# Nanobody substitutions against steroid delta-isomerase

The target is steroid delta-isomerase from the Bacteroidota/Chlorobiota group.

Target sequence: MKKLFLLCSMLGSFSLLAQKNSPTDLAQQQLKAYNQRNIEAFLEPYSDSVKVYEFPNKLMYKGKETMRKSYAEMFKSFPELNCTLKSRVVVGNTVIDEEKVFIKKGTPLIHAVAIYKIALGKIQEVYFISEK

Starting nanobody, numbered sequentially along the chain: QWQLVESGGGLVQAGGSLRLSCTASGFTFSFHFMAWYRQTAGNEREWVAFIIIDGRTFYAKSVKGRFTISRDNAKNTVYLQMNSLKPEDTAVYYCATMTSSKDLGGYDHWGQGTPVTVSS

Folding the sequences together gives this model.
């Protein structure tokens, strides 16, 4: 239910529909939240039943609650964690992000790709490619 | 009491393989980053590989394609499979947990090390 009229002076109430966020908006929201180490904001773009794979098809885990545990620990453990977006390709409901990830001093900068598949206004699947 | 115990080191010919194991006790495996480091005489420890909580793995450039880190949470064990070994891989290999330096309940924890010698 939208409350746009009730909040007309504060158009920061919710967007018209959850499904109006583009695939790019969803990928960007989780990236921004990642760099703020804000776990609830990070999880918001994800489906409750999200599946996370190592490319091409190795299931790593599923479910937003498993994601919460993993990323909450990562955010707590590494206060300087930062993901730099190097490039982005969008094809339909698929967003492909090339990333450089800094974890902590003394570890290498990580070069990786994340592939996000969006449906029903949420990220449903993630596929990671790491430099092997 | 926290313990990390490495095993599986030894002497091996160049081109050979070894599998290192690191068994953890005294802490909950579910919140740890696990890493392998190595140290040659007279040098600082250098990281080799680590596995983060979401399961993704990362490798030093010098070992990519030859080494594989994995873990078995049921056994509280982390592995380093080392293939195509070179004399340059000769080192003492350490298993470690990685935490922030300010984590009030956590410092990086290290095992005693397991020596690996790769002969030409």
């Amino acid at each position: 239910m939208k409350k746009l009229f009730l909040l007309c002076s504060m158009l920061g109430s919710f967007s018209l529909l959850a499904q109006k966020n583009s695939p790019t908006d969803l990928a960007q929201q989780q990236l921004k939240a990642y760099n703020q180490r804000n776990i609830e904001a990070f999880l918001e773009p994800y489906s409750d039943s999200v599946k996370v794979y190592e490319f091409p098809n190795k299931l790593m885990y599923k479910g937003k609650e498993t994601m919460r545990k993993s990323y909450a620990e990562m955010f707590k453990s590494f206060p300087e964690l930062n993901c730099t977006l190097k490039s982005r390709v969008v094809v339909g409901n698929t967003v492909i992000d090339e990333e450089k990830v800094f974890i902590k001093k003394g570890t290498p900068l990580i070069h990786a790709v994340a592939i996000y598949k969006i449906a029903l206004g949420k990220i449903q699947e993630v596929y990671f490619i790491s430099e092997k | 009491q926290w313990q990390l115990v490495e095993s599986g080191g030894g002497l091996v010919q160049a081109g050979g393989s070894l599998r290192l194991s690191c068994t953890a006790s005294g802490f909950t495996f579910s919140f740890h980053f696990m890493a392998w480091y190595r140290q040659t005489a007279g040098n600082e420890r250098e990281w080799v590989a680590f596995i983060i909580i979401d399961g993704r793995t990362f490798y030093a450039k010098s070992v990519k394609g030859r080494f594989t880190i994995s873990r078995d949470n049921a056994k509280n064990t982390v592995y380093l499979q080392m293939n195509s070994l070179k004399p340059e891989d000769t080192a003492v290999y350490y298993c470690a947990t990685m935490t922030s330096s300010k984590d009030l309940g956590g410092y990086d924890h290290w095992g005693q090390g397991t020596p690996v010698t790769v002969s030409s």

Every structure and binding outcome here comes from prediction rather than measurement.

## F33L

Binder F33, in CDR1, rests against target M74 and F78. Leucine is computed to be neutral, so the starting design remains the incumbent. L33 keeps target F78 and trades M74 for I103, plausibly an even exchange of hydrophobic contacts.

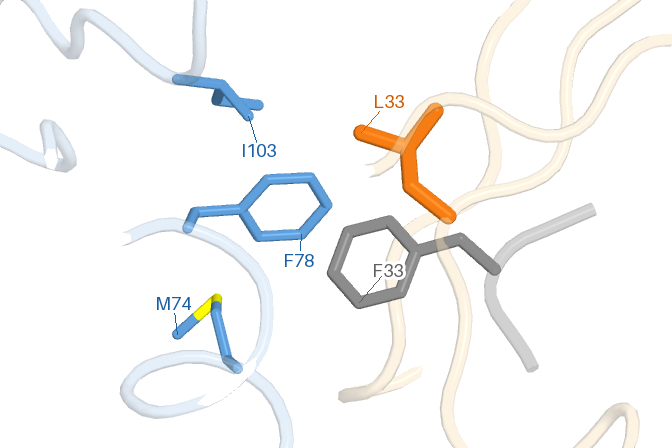
F33L beside target M74, F78 and I103, with the old side chain gray, the new one orange and target residues blue. Only one of the repeated predictions is pictured each time, with dashes for its possible hydrogen bonds; some don't hold up in repeat predictions, and the text doesn't count them.

## H32F

Binder H32, in CDR1, has no persistent target contact. Phenylalanine here is computed to be unfavorable. The mutant cannot be placed reliably on the target, and the contacts do not explain why.

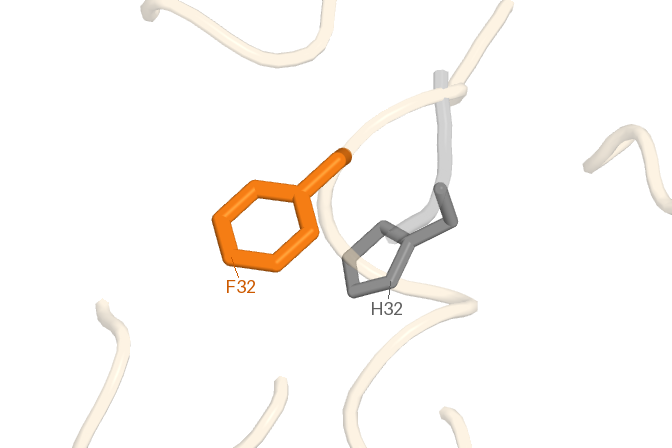
H32F laid onto the earlier design's pose, with no target residue close enough to draw.

## S100F

In CDR3, binder S100 forms a backbone-to-backbone hydrogen bond with target S77. The substitution is computed to be unfavorable, leaving no dependable pose. A bulky ring may prevent the two backbones from approaching closely.

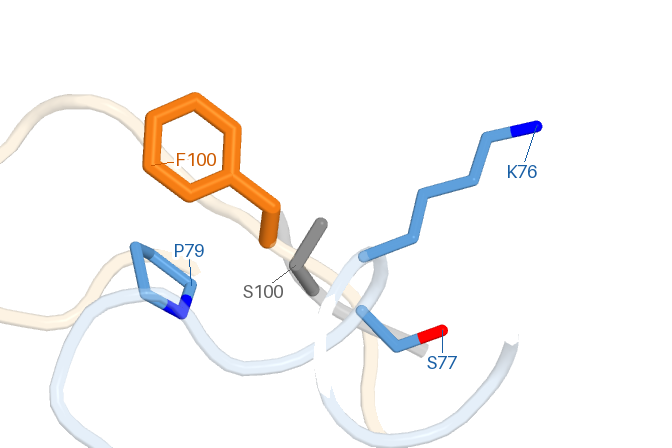
S100F with target K76, S77 and P79.

## M98L and L104Y

Both substitutions lie in CDR3, where binder M98 touches target K104 and binder L104 has no regular partner. The pair is computed to be favorable and becomes the incumbent. L98 meets target F78 and Y104 reaches target E73, while binder K64 and S100 gain target E131 and P79, respectively. Leucine against an aromatic ring and tyrosine against a polar helix could both help, but their contributions are not separated.

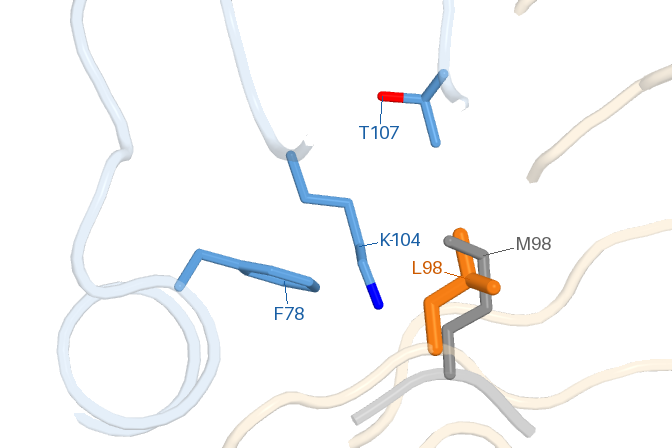
M98L among target F78, K104 and T107.

## Y104R

Binder Y104 lies against target E73. Arginine in its place is computed to be unfavorable. Despite its complementary charge, R104 finds no lasting contact, and binder D103 loses its salt bridge to target K76. The ring probably helps seat this stretch of CDR3.

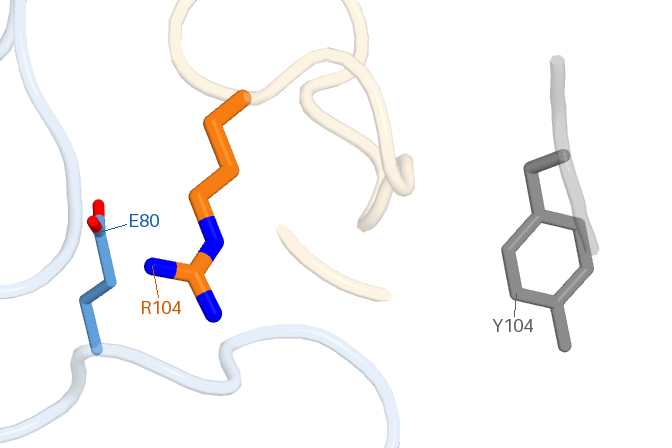
Y104R near target E80, with the old binder laid onto the new pose.

## F50Y and F58S

In CDR2, binder F50 and F58 both touch target I110, and F58 also meets target S130. This mutant is computed to be unfavorable. Y50 spreads over target I103, T107, P108 and I110 and hydrogen-bonds to the P108 backbone. S58 keeps target I110 and bonds to the L109 backbone. Other contacts shift, with binder R56 leaving target M60. The new bonds may not repay the loss of a ring, though neither substitution is tested alone.

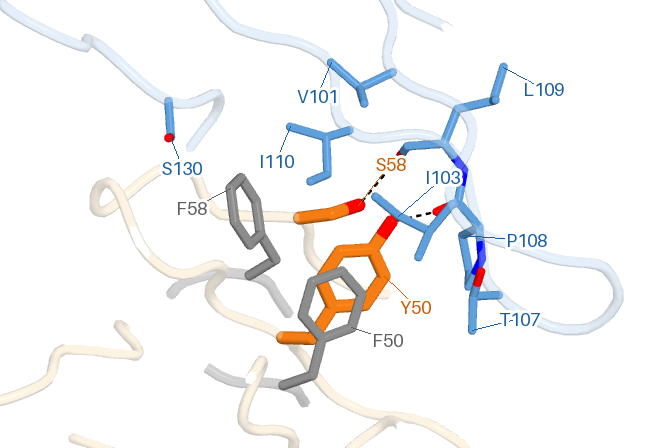
F50Y and F58S with target residues including I103, P108, L109, I110 and S130.

## S101Y

Binder S101, in CDR3, sits against target K76 and S77 at a helix end. Tyrosine is computed to be strongly unfavorable. No trustworthy pose emerges, perhaps because the ring cannot fit where serine does.

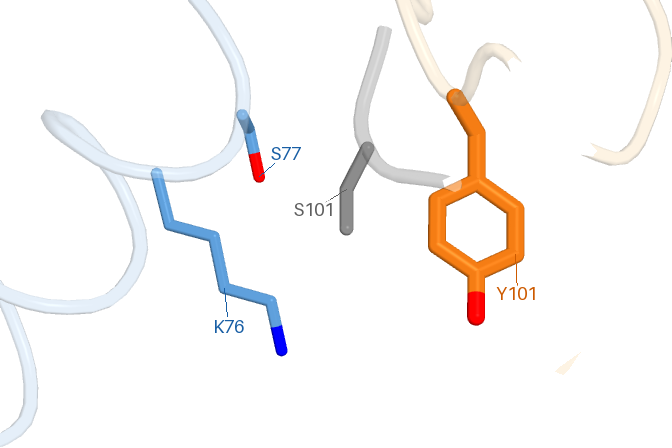
S101Y beside target K76 and S77.

## Y59W

Binder Y59, in CDR2, makes no consistent target contact. The change to tryptophan is computed to be neutral and is not kept. W59 reaches target K132, and binder K64 exchanges its salt bridge with target E131 for a hydrogen bond to the K132 backbone. These changes may cancel.

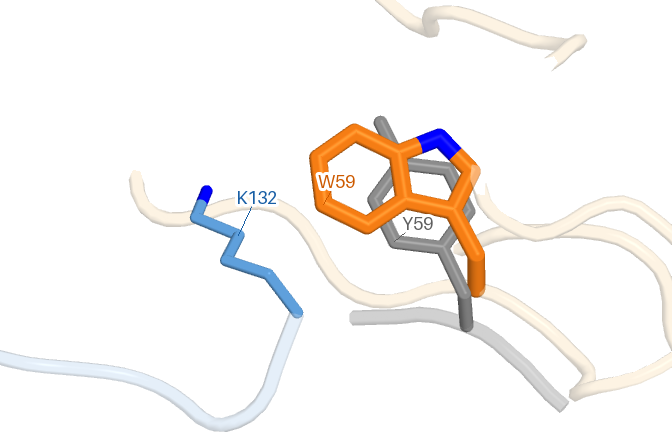
Y59W with target K132.

## I53N and D108E

Binder I53, in CDR2, touches target S70, E73 and M74, while D108, in CDR3, forms a salt bridge with target K104. Together the substitutions are computed to be strongly unfavorable. N53 keeps target S70 and M74 and bonds to the S70 backbone, but E108 only grazes target K104. Binder F31 also loses target E73. The broken salt bridge or a polar amide beside methionine could be responsible.

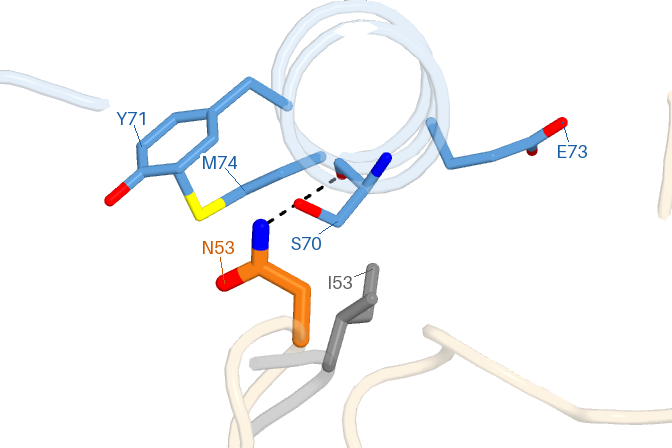
I53N with target S70, Y71, E73 and M74.

## G55S

Binder G55, in CDR2, just brushes target M60. With serine, the outcome is computed to be essentially unchanged, and the incumbent stays. S55 is equally peripheral, suggesting room for a small side chain but little to gain.

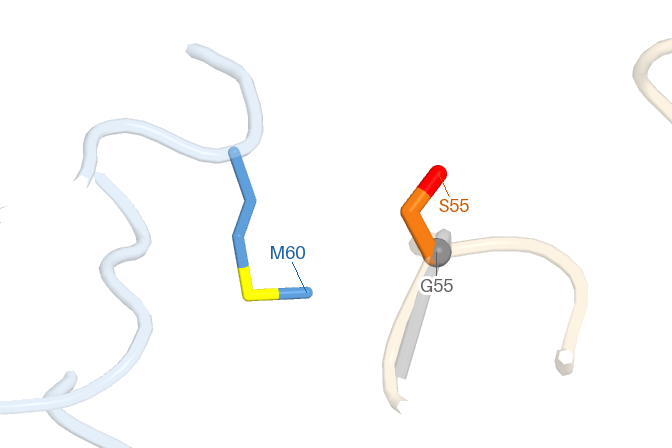
G55S near target M60.

## F31L and S101Q

Binder F31, in CDR1, lies along target K69 and E73, and binder S101 adjoins target K76 and S77. The combination is computed to be unfavorable. L31 retains only target E73. Q101 keeps both partners, and binder T99 gains a hydrogen bond to target K104, but binder D103 loses its salt bridge to target K76. Reduced helix coverage or crowding in CDR3 may be the cost.

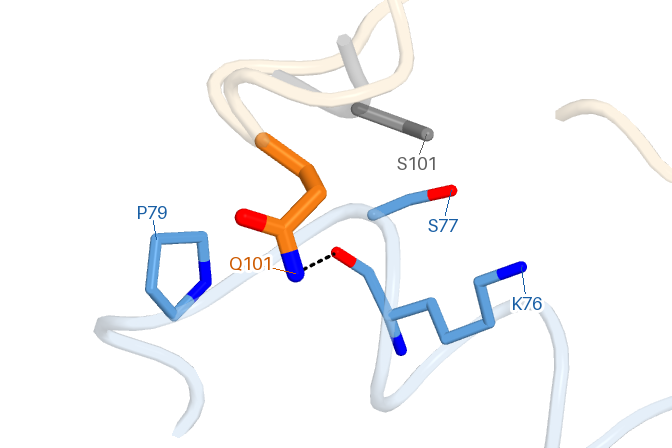
S101Q with target K76, S77 and P79.

## F58H

Binder F58 contacts I110 and S130 on the target's strands. Histidine is computed to be strongly unfavorable, and the mutant's placement becomes uncertain. As with the mutant containing F58S, a polar replacement may cover the target isoleucine poorly.

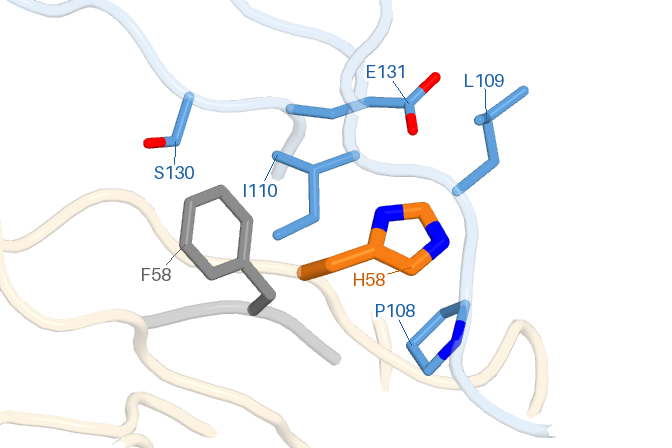
F58H with target P108, L109, I110, S130 and E131.

## I53P

Binder I53 faces S70, E73 and M74 on the target helix. Proline is computed to be strongly favorable and joins M98L and L104Y in the incumbent. P53 touches only target S70 and M74, but binder F31 gains target S70 and binder H32 gains target E73. Binder K64 gives up its salt bridge to target E131. A compact, rigid residue may shape CDR2 and let CDR1 settle against the helix.

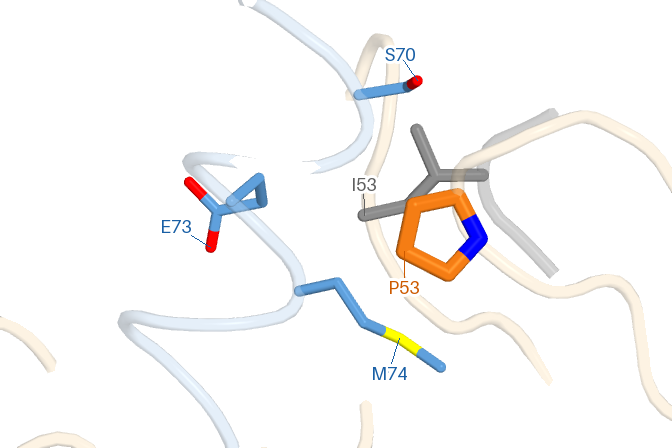
I53P beside target S70, E73 and M74.

## F50V and G55V

Binder F50 now covers target P108 and I110, while G55 skims target M60. The double mutant is computed to be strongly unfavorable. V55 engages target M60, but V50 has no stable contact and binder P53 loses target M74. Valine is probably too short at position 50, although replacing glycine could also strain the loop.

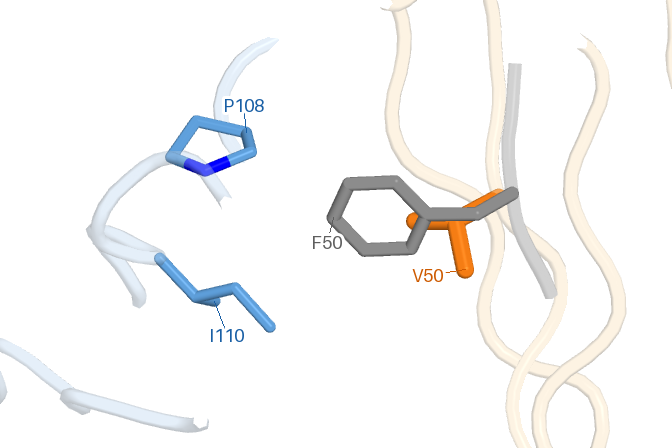
F50V with target P108 and I110.

## F33L with P53, L98 and Y104

In the incumbent, binder F33 touches target F78 and I103. Here leucine is computed to be favorable and is carried forward. L33 keeps both partners, binder F50 gains target I103, and binder K64 recovers its salt bridge to target E131. Unlike in the starting design, F33 has no contact with target M74 to lose, which may explain the different outcome.

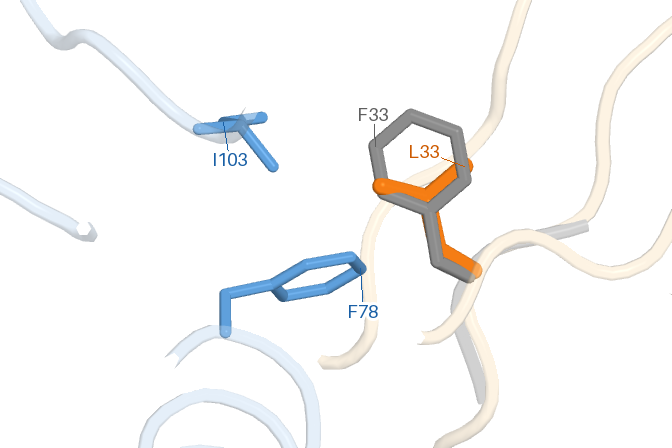
F33L beside target F78 and I103.

## D54F

Binder D54, in CDR2, touches target M60 and hydrogen-bonds to target Y71. Replacing it with phenylalanine is computed to be strongly unfavorable. F54 reaches target M60, Y61, T66 and S70, but the hydrogen bond disappears and binder P53 loses target S70 and M74. The ring may lever its neighbor off the helix.

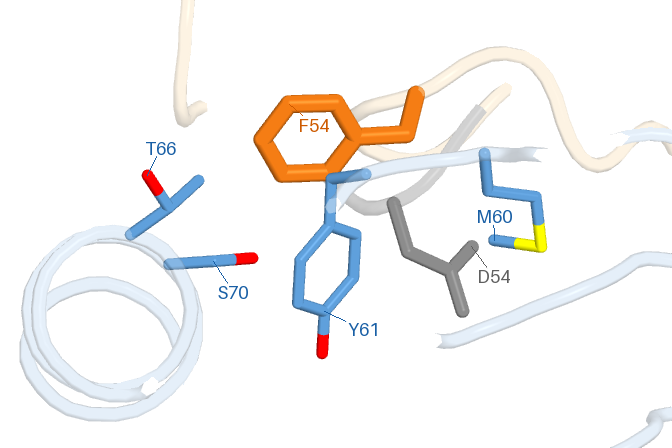
D54F with target M60, Y61, T66 and S70, the old binder laid onto the new pose.

## The resulting design

The best design carries F33L, I53P, M98L and L104Y and is computed to be far more favorable than the start.

Final sequence: QWQLVESGGGLVQAGGSLRLSCTASGFTFSFHLMAWYRQTAGNEREWVAFIIPDGRTFYAKSVKGRFTISRDNAKNTVYLQMNSLKPEDTAVYYCATLTSSKDYGGYDHWGQGTPVTVSS

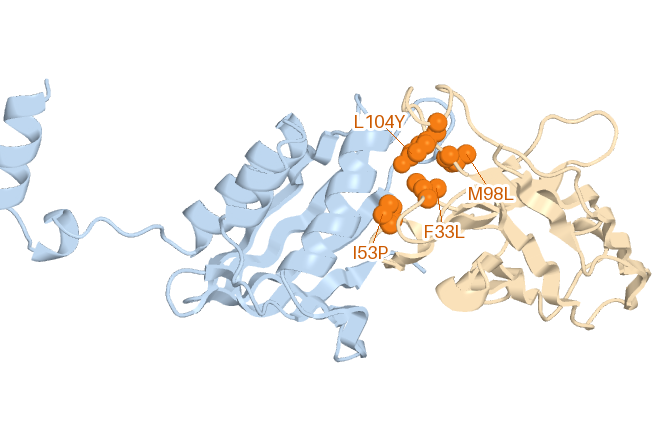
The whole final complex, with the target pale blue, the binder pale orange and side chains that differ from the start as orange spheres.

## What this target wants

The predictions favor hydrophobic cover for target F78, I103, P108 and I110, supplied by binder leucines at 33 and 98, phenylalanines at 50 and 58, and framework W47. Along the target helix, they favor compact P53 against target S70 and M74, with binder F31, H32 and Y104 around target E73.

The preferred model also holds a backbone hydrogen bond from binder S100 to target S77 and a hydrogen bond from binder D54 to target Y71. Salt bridges join binder K64, D103 and D108 to target E131, K76 and K104, respectively.

On the binder, the predictions disfavor large aromatics at 54, 100 and 101, phenylalanine at 32, histidine at 58 and arginine at 104. They favor side chains that leave their neighbors well seated over those that merely touch more of the target.